A lysine sits among the helices of this site, with the nanobody's CDR3 loop gathered around it. It belongs to the target, an integrase SAM-like N-terminal domain-containing protein from Nitrososphaerota. All complexes here are computer models, and the binding outcomes are predicted from them, not measured.

Target sequence: MINQRSVIIFNHAISSESTKTGYLNELKRFKEFYKIRDYDSLTTIEPKKLNIMIEDYIMSRIGKAERSSLNHSLSALDLFFSMNDITLNFKKIKKTQKQSCRC

Starting nanobody: QVQLVESGGGLVQPGGSLRLSCAASGITLDRYLAGWYRQAPGKQRELVARSSIRGVANYADSVKGRFTISRDNDKSTVYLQMNSLKPEDTAVYYCNIIDLGNLTSPTDESWGQGTQVTVSS

Modelled complex:
């Protein structure tokens, strides 16, 4: 699990062990939300499906998680996928999150 | 192949209600994202509501509190209950599903042909 290639690549962008642990916990929560067994499988998801899945995951936590926790989740996902050469539309996801939090 | 048939559209006065149905043939919905989109004349298609595979609903800000998405996986049907309808809700409403049972395949979105909702006095 920890020796999965996608995680090794992801960790190259992180200098702090506490940040590595925190971001990995966010990835684990995302993975388990969709019942995906390992991290390498995340990198094989079709990009359009993956973008929708991340948006729906973040939206499912609005009102249940603090804004800082949501931002932490987005940072971990953004870094993980970008380091694994997967381009996603995080600007749209962040915009949707901000609009949904405004009353 | 998955076929989607929307129904329940029509003409209604402001403040009225409609319930849209989307029957999906040939599948069970338990591994699908399901949603409703709408398109008014001269505008881009926009998300109205989406139901995750975990049953969590997401709504556009303009419909929150008025619209409710639901699904019946045993009947392979997605619903949109629309209450307190406004003239600005006038649009063609489309059902959409996305297969999450095969995550690596190209996105195979299925769309219905749409049902017209018209809200006018």
């Amino acid at each position: 699990m920890i020796n999965q290639r996608s995680v090794i690549i992801f960790n190259h962008a992180i200098s702090s062990e506490s940040t590595k642990t925190g971001y990995l916990n966010e990835l684990k929560r995302f993975k388990e939300f969709y019942k995906i067994r390992d991290y390498d499988s995340l990198t094989t998801i079709e990009p359009k499906k993956l973008n929708i899945m991340i948006e729906d995951y973040i939206m499912s936590r609005i009102g249940k998680a603090e804004r800082s926790s949501l931002n932490h989740s987005l940072s971990a996902l953004d870094l993980f996928f970008s380091m694994n050469d997967i381009t996603l539309n995080f600007k749209k996801i962040k915009k949707t999150q901000k609009q949904s939090c405004r009353c | 192949q998955v076929q989607l048939v929307e129904s329940g559209g029509g003409l209604v006065q402001p403040g009225g209600s409609l319930r849209l149905s989307c029957a999906a043939s040939g599948i069970t919905l338990d591994r699908y994202l399901a949603g409703w989109y709408r398109q008014a004349p001269g505008k881009q298609r926009e998300l109205v509501a989406r139901s995750s595979i975990r049953g969590v609903a997401n709504y556009a800000d303009s419909v929150k509190g008025r619209f409710t998405i639901s699904r019946d996986n045993d009947k392979s049907t997605v619903y949109l209950q629309m209450n307190s309808l406004k003239p600005e809700d006038t649009a063609v409403y489309y059902c959409n599903i996305i297969d999450l049972g095969n995550l690596t395949s190209p996105t195979d979105e299925s769309w219905g042909q749409g049902t017209q909702v018209t809200v006018s006095s």

Numbering runs sequentially along each chain, not by an antibody scheme. The lysine is target K49. At the start, CDR3 also covers a hydrophobic patch at target I36, I45 and M53, while CDR2 meets F33, E55, D56, M59 and S60. Changes always refer to the binder.

## Position 104

Q: Would T104A be preferred over the starting design for engaging the target?

A: No; neither is predicted to bind better. The CDR3 threonine rests against target T44, whereas alanine only grazes T44 and E46. That packing appears dispensable. The starting design stays.

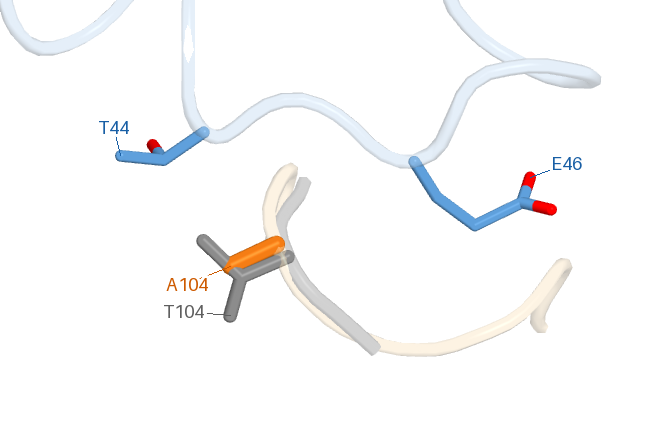
T104A beside target T44 and E46, with the old side chain gray, the new one orange and target residues blue. Dashes in these pictures mark polar contacts in a single prediction; the description keeps to bonds found in a majority of the models.

## Positions 50, 57, 58 and 103

Q: Consider R50K/A57Q/N58S/L103W. Does it raise, lower or preserve binding?

A: It raises predicted binding greatly and becomes the best design so far. In CDR3, the larger W103 keeps leucine's hydrophobic partners and adds target S41, losing a backbone hydrogen bond to E46. In CDR2, K50 retains only arginine's salt bridge to target E55, Q57 makes faint contacts, and S58 meets target M59 as asparagine does.

The pose shifts, and binder S52 now lies against target M59 and S60, hydrogen-bonding to the latter. This mutant alone cannot show which change matters.

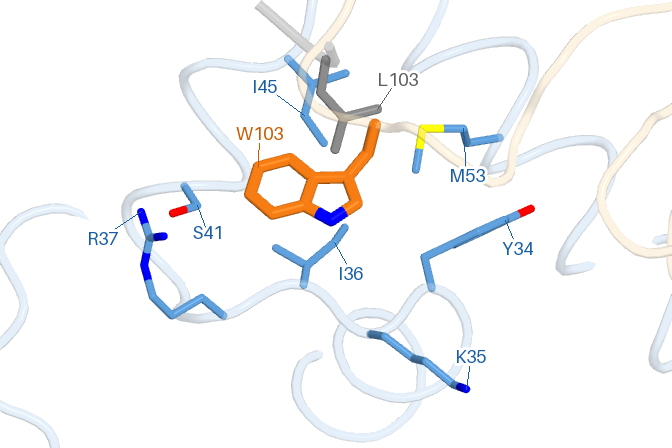
L103W among target I36, S41, I45 and M53.

## Position 107

Q: Would T107V strengthen the binder's grip?

A: No, the predicted grip is far weaker, and the change is dropped. In CDR3, T107 hydrogen-bonds to target E46 and the K49 backbone and leans on K48. Valine has a similar shape but no hydroxyl, so lost hydrogen bonding may matter in this design. The mutant has no reliable pose to confirm that.

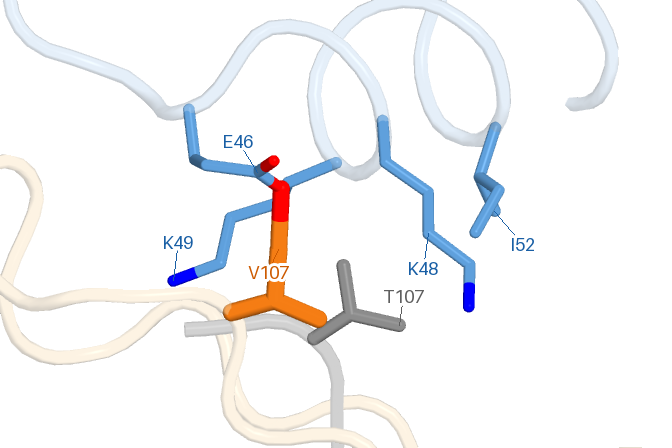
T107V near target E46, K48, K49 and I52.

## Position 103

Q: Would W103L be preferred over the best design so far?

A: No, the tryptophan design is predicted to bind far better and stays. Leucine still meets target I36, I45 and M53 and regains the E46 backbone bond, but misses S41. Binder S52 also loses target M59 and S60. This single reversal shows that W103 matters in the model, perhaps because its broad ring helps seat both loops.

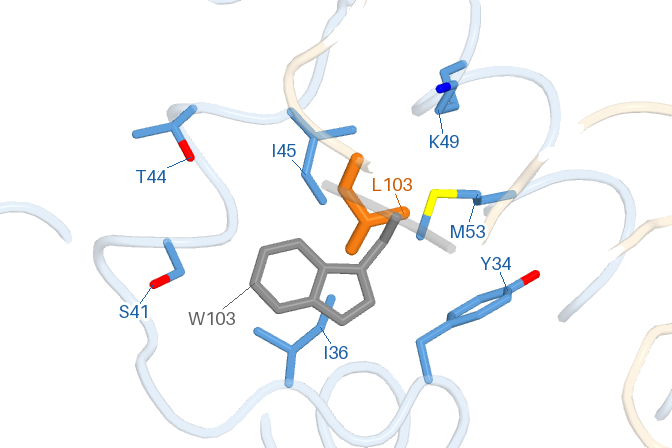
W103L with target I36, S41, I45 and M53.

## Positions 58 and 59

Q: Consider S58G/Y59N. Does binding rise, fall or hold?

A: It is predicted to fall steeply, so neither change is kept. Beforehand, CDR2's S58 touches target M59 and its Y59 skims target Q99. The mutant cannot be placed with confidence. A flexible glycine and the loss of an aromatic ring might loosen CDR2, but their effects cannot be separated.

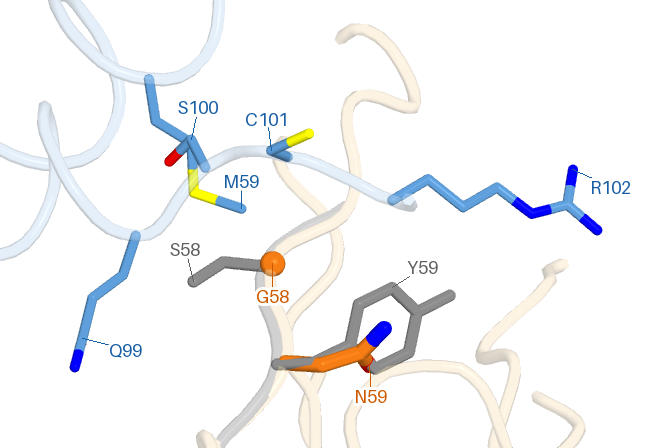
S58G/Y59N laid onto the earlier design's pose, near target M59, Q99 and S100.

## Positions 54 and 100

Q: Would R54I/L100M tighten the hold on the target?

A: No, the modelled hold weakens, and the pair is discarded. In CDR2, I54 keeps target F33 but trades S60 for D56, placing a nonpolar group by an acid. In CDR3, M100 keeps target I52 and trades D56 for K49. The binder shifts, and its S52 leaves target M59 and S60 for D56. Either change could be responsible.

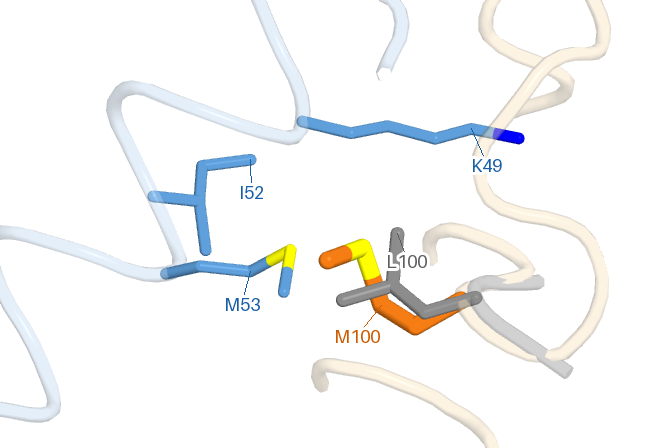
L100M near target K49, I52 and M53, with the old binder laid onto the new pose.

## Position 99

Q: Would D99Q engage the target better than the best design so far?

A: No, the existing design is predicted to bind far better and is retained. Binder D99 hydrogen-bonds to target K49 through its backbone, which glutamine could also do, yet the mutant has no dependable pose. The contacts do not explain the loss.

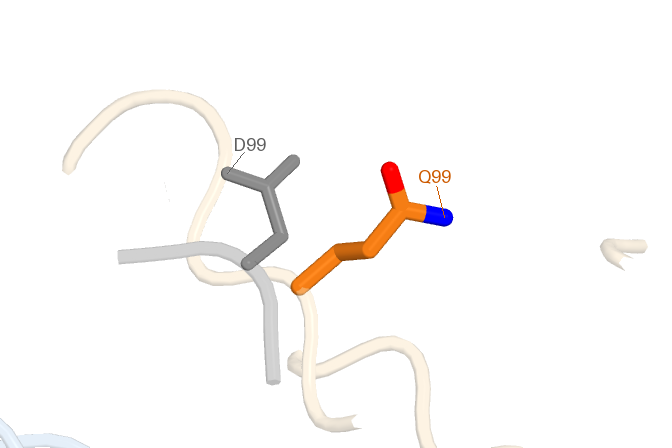
D99Q, with no target residue close enough to be drawn.

## Position 52

Q: Consider S52Q. Does it raise, lower or preserve binding?

A: It lowers predicted binding sharply, and serine stays. This small CDR2 residue fits against target M59 and S60 and hydrogen-bonds to S60. Glutamine is also polar but may be too long for the space, although its placement is uncertain.

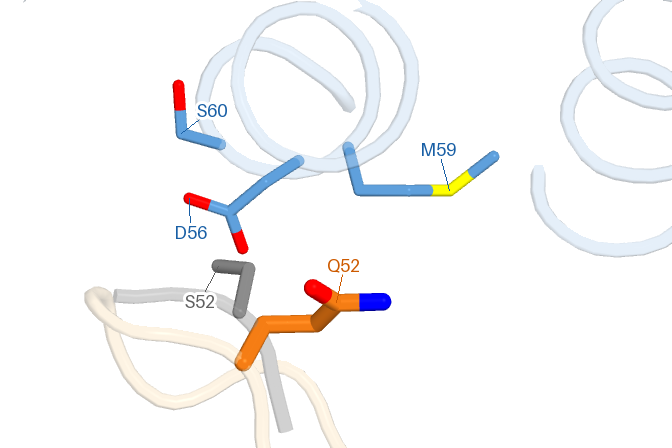
S52Q beside target D56, M59 and S60.

## Positions 52 and 53

Q: Would S52T/I53L strengthen the grip?

A: No, the computed grip is much weaker, and both changes are dropped. Next to binder S52, I53 nestles against target F33, Y34 and D56, with a backbone hydrogen bond to D56. Threonine adds just a methyl group and leucine moves a branch, yet no trustworthy pose emerges. This suggests a close fit at one or both positions.

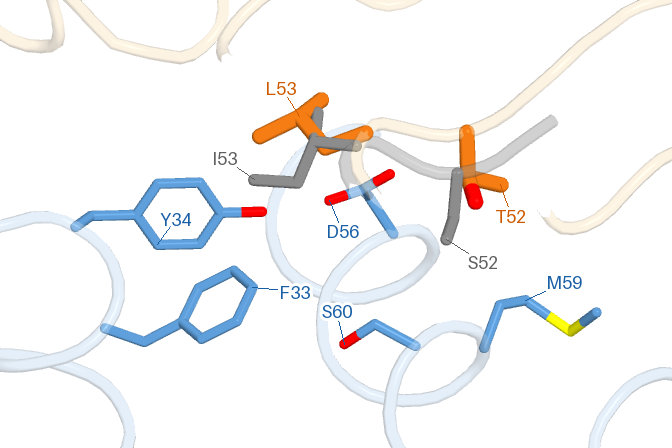
S52T/I53L with target F33, Y34, D56, M59 and S60.

## Positions 52, 58, 102 and 105

Q: Would S52V/S58R/N102H/S105G be preferred over the best design so far?

A: No, it is expected to bind far worse and is set aside. Before the changes, both CDR2 serines touch target M59, while binder N102 and S105 hydrogen-bond to target K49. Valine and glycine remove the hydroxyls that bond to target S60 and K49, respectively. With no credible pose, the cause stays open.

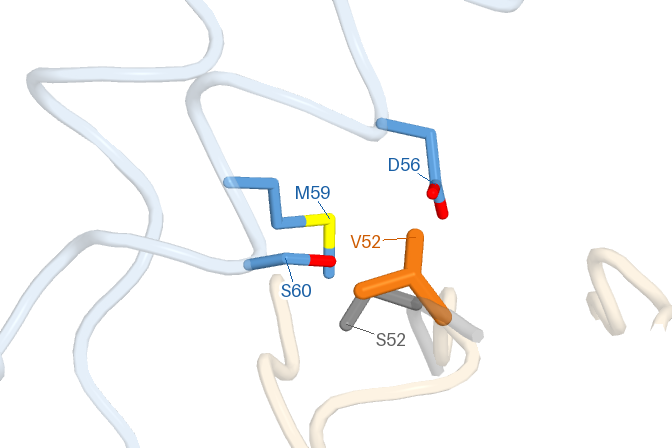
S52V laid onto the earlier design's pose, beside target D56, M59 and S60.

## Position 33

Q: Consider L33V. Does binding rise, fall or hold?

A: Predicted binding rises, making this the best design so far. Both side chains at this CDR1 position only brush target I52 and D56. Elsewhere, binder Q57 gains a backbone bond with target C101, while some contacts to target K49, M59 and S60 disappear. The shorter valine may let the loops settle differently, but its own contacts do not explain the gain.

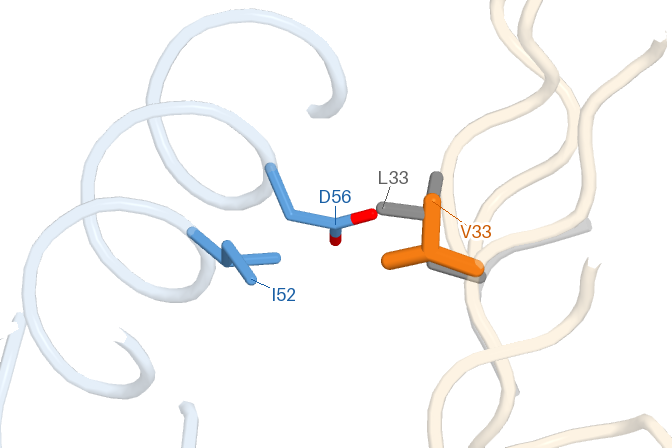
L33V near target I52 and D56.

## Positions 57 and 103

Q: Would Q57A/W103I strengthen the hold on the target?

A: No, predicted binding stays roughly where it is, and the pair is not adopted. Binder A57 keeps the backbone bond to target C101 but loses C103. Binder I103 covers target I36, I45 and M53 without reaching S41. Either isoleucine is an adequate substitute here, or alanine offsets its cost.

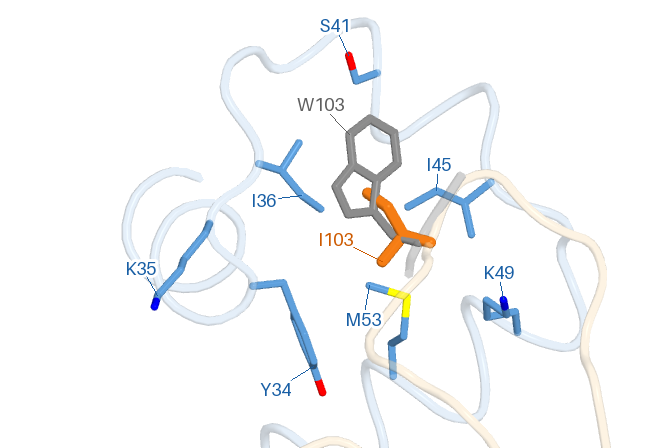
W103I among target I36, S41, I45 and M53.

## Positions 103 and 106

Q: Would W103L/P106E be favored over the best design so far?

A: No, the existing design is predicted to bind far better and remains. Leucine reaches target I36 and M53 but loses S41 and I45. The backbone bond from binder P106 to target K49 goes, as does that from binder S105, and the glutamate only skims target E46 and K49. Leucine is already costly alone, and removing proline may also relax CDR3.

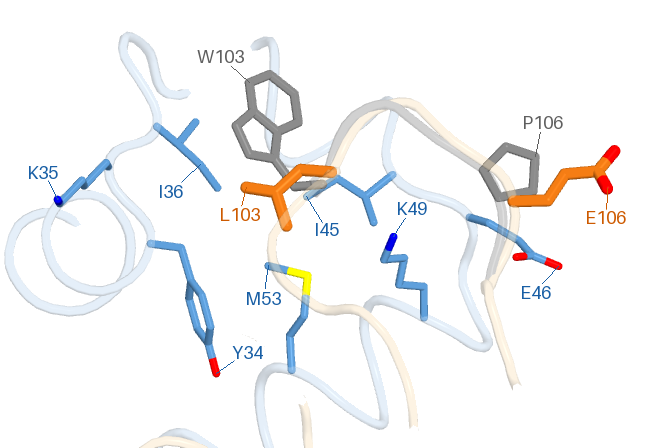
W103L/P106E with target I36, I45, E46, K49 and M53.

## Positions 54 and 57

Q: Consider R54K/Q57A. Does it raise, lower or preserve binding?

A: It raises modelled binding and becomes the best design so far. Binder K54 keeps arginine's charge and its contacts with target F33 and S60. Binder A57 gives up the bond to target C101 and touches that region only lightly. Binder S52 regains packing against target S60, and binder D99 its backbone bond to target K49. These may explain the gain, though neither change can be credited alone.

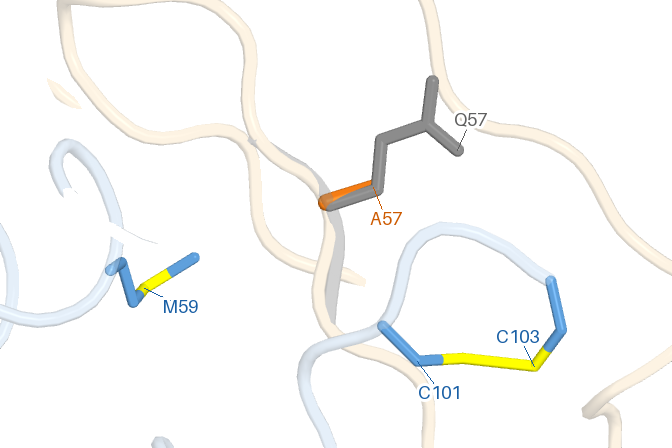
Q57A near target M59, C101 and C103.

## Positions 28, 33, 50 and 103

Q: Would T28N/V33L/K50R/W103L strengthen the grip?

A: No, the predicted grip weakens greatly, and nothing is kept. Binder position 28 has no lasting contact either way, position 33 still grazes the target, and R50 preserves the salt bridge to target E55. Binder L103 misses target S41, and CDR2 loses some packing against target D56, M59 and S60. Undoing the favorable V33 and W103 is a plausible cause.

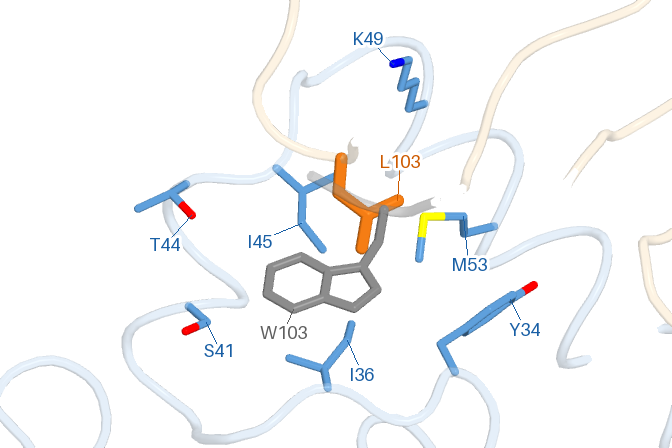
W103L beside target I36, S41, I45 and M53.

## Positions 50, 58, 103 and 105

Q: Would K50R/S58N/W103L/S105D be preferred over the best design so far?

A: No, it is computed to bind far worse and is dropped. Binder R50 adds a salt bridge to target D56 but nears the positive K92, and binder N58 meets target M59 instead of S100. Leucine loses target I36 and S41. Aspartate, despite its complementary charge, keeps only the backbone bond to target K49. The pose moves, parting binder S52 from target M59 and S60. Several losses may contribute.

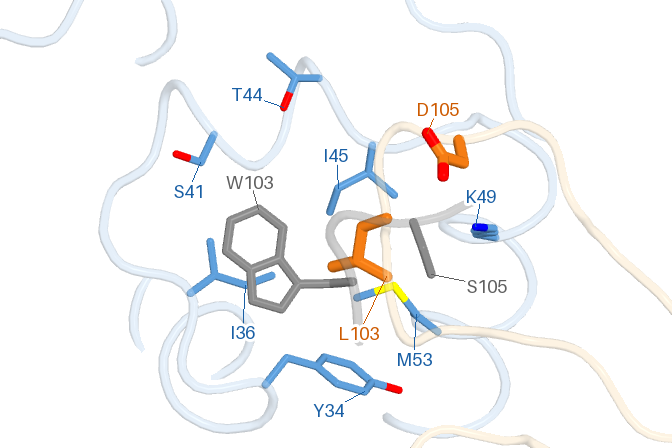
W103L/S105D with target I36, S41, I45, K49 and M53.

## Positions 54, 99, 102 and 107

Q: Consider K54Q/D99K/N102Y/T107H. Does binding rise, fall or hold?

A: Predicted binding falls, so the mutant is not kept. Glutamine adds a hydrogen bond to target K64. Tyrosine reaches target I36, S41, T44 and I45, possibly competing with binder W103, which loses I36. Binder positions 99 and 102 lose their backbone bonds to target K49, and histidine keeps none of threonine's contacts. New links, including a salt bridge from binder D108 to target K49, apparently fail to compensate.

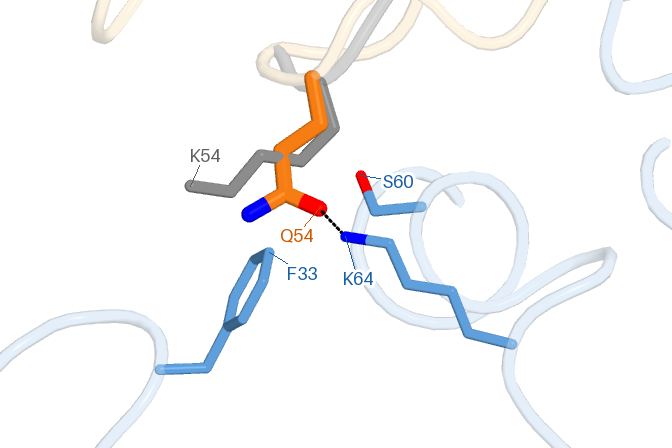
K54Q near target F33, S60 and K64.

## Positions 34 and 107

Q: Would A34V/T107V strengthen the hold on the target?

A: No, predicted binding is about the same, and the design stays unchanged. Position 34 in CDR1 makes no stable contact either way. Binder V107 keeps the backbone bond to target E46 and the packing against K48 but loses the other hydrogen bonds, and binder E109 loses its salt bridge to target K48. The hydroxyl is therefore not always needed. A34V or the changes adopted since the earlier T107V mutant may account for the difference.

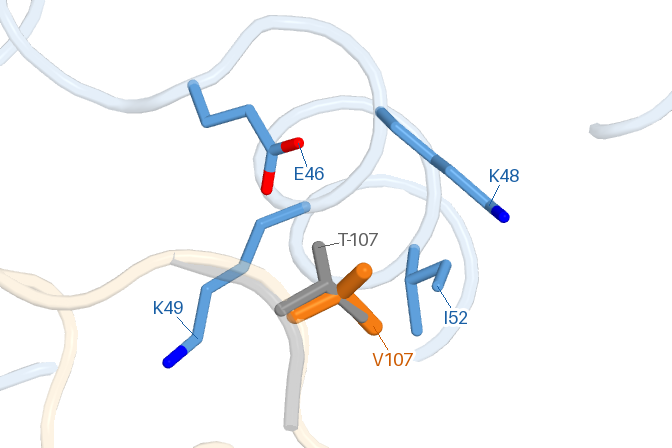
T107V beside target E46, K48, K49 and I52.

## The resulting design

The best design overall carries L33V/R50K/R54K/N58S/L103W, with position 57 back at alanine. It is predicted to bind far better than the start, and its interface is modelled with confidence.

Final nanobody: QVQLVESGGGLVQPGGSLRLSCAASGITLDRYVAGWYRQAPGKQRELVAKSSIKGVASYADSVKGRFTISRDNDKSTVYLQMNSLKPEDTAVYYCNIIDLGNWTSPTDESWGQGTQVTVSS

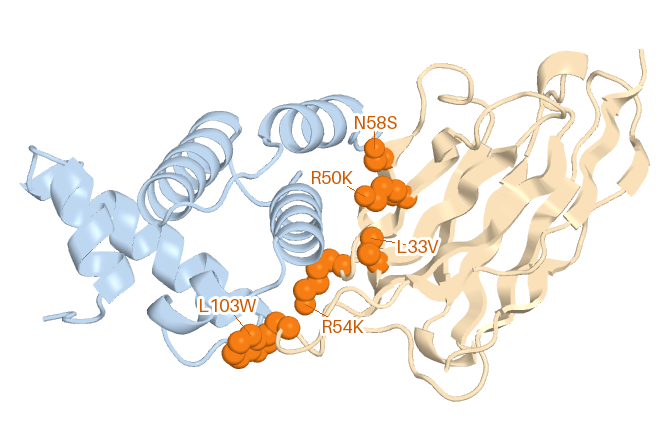
The whole final complex, with the target pale blue, the binder pale orange and side chains that differ from the start as orange spheres.

## What this target wants

In CDR3, the predictions favor tryptophan at 103, spanning target I36, S41, I45 and M53. Isoleucine holds level alongside Q57A, but every mutant restoring leucine fares far worse. The favored loop also lays hydrophobic I98 and L100 against target I52 and surrounds target K49 with hydrogen bonds, mostly from the backbone. Binder D99, N102, S105 and P106 are best kept, though only D99 is tested alone. Threonine is the safer choice at 107, where tolerance of valine depends on the rest of the design.

In CDR2, the predictions favor a small serine at 52 against target M59 and S60, with isoleucine at 53 against target F33. The best design has lysines at 50, pairing with target E55, and at 54, lying along target F33 and S60. In CDR1, valine is preferred to leucine at 33.

The models argue against enlarging binder position 52, returning to leucine at 103, or trading the hydrogen bonds around target K49 for new contacts elsewhere.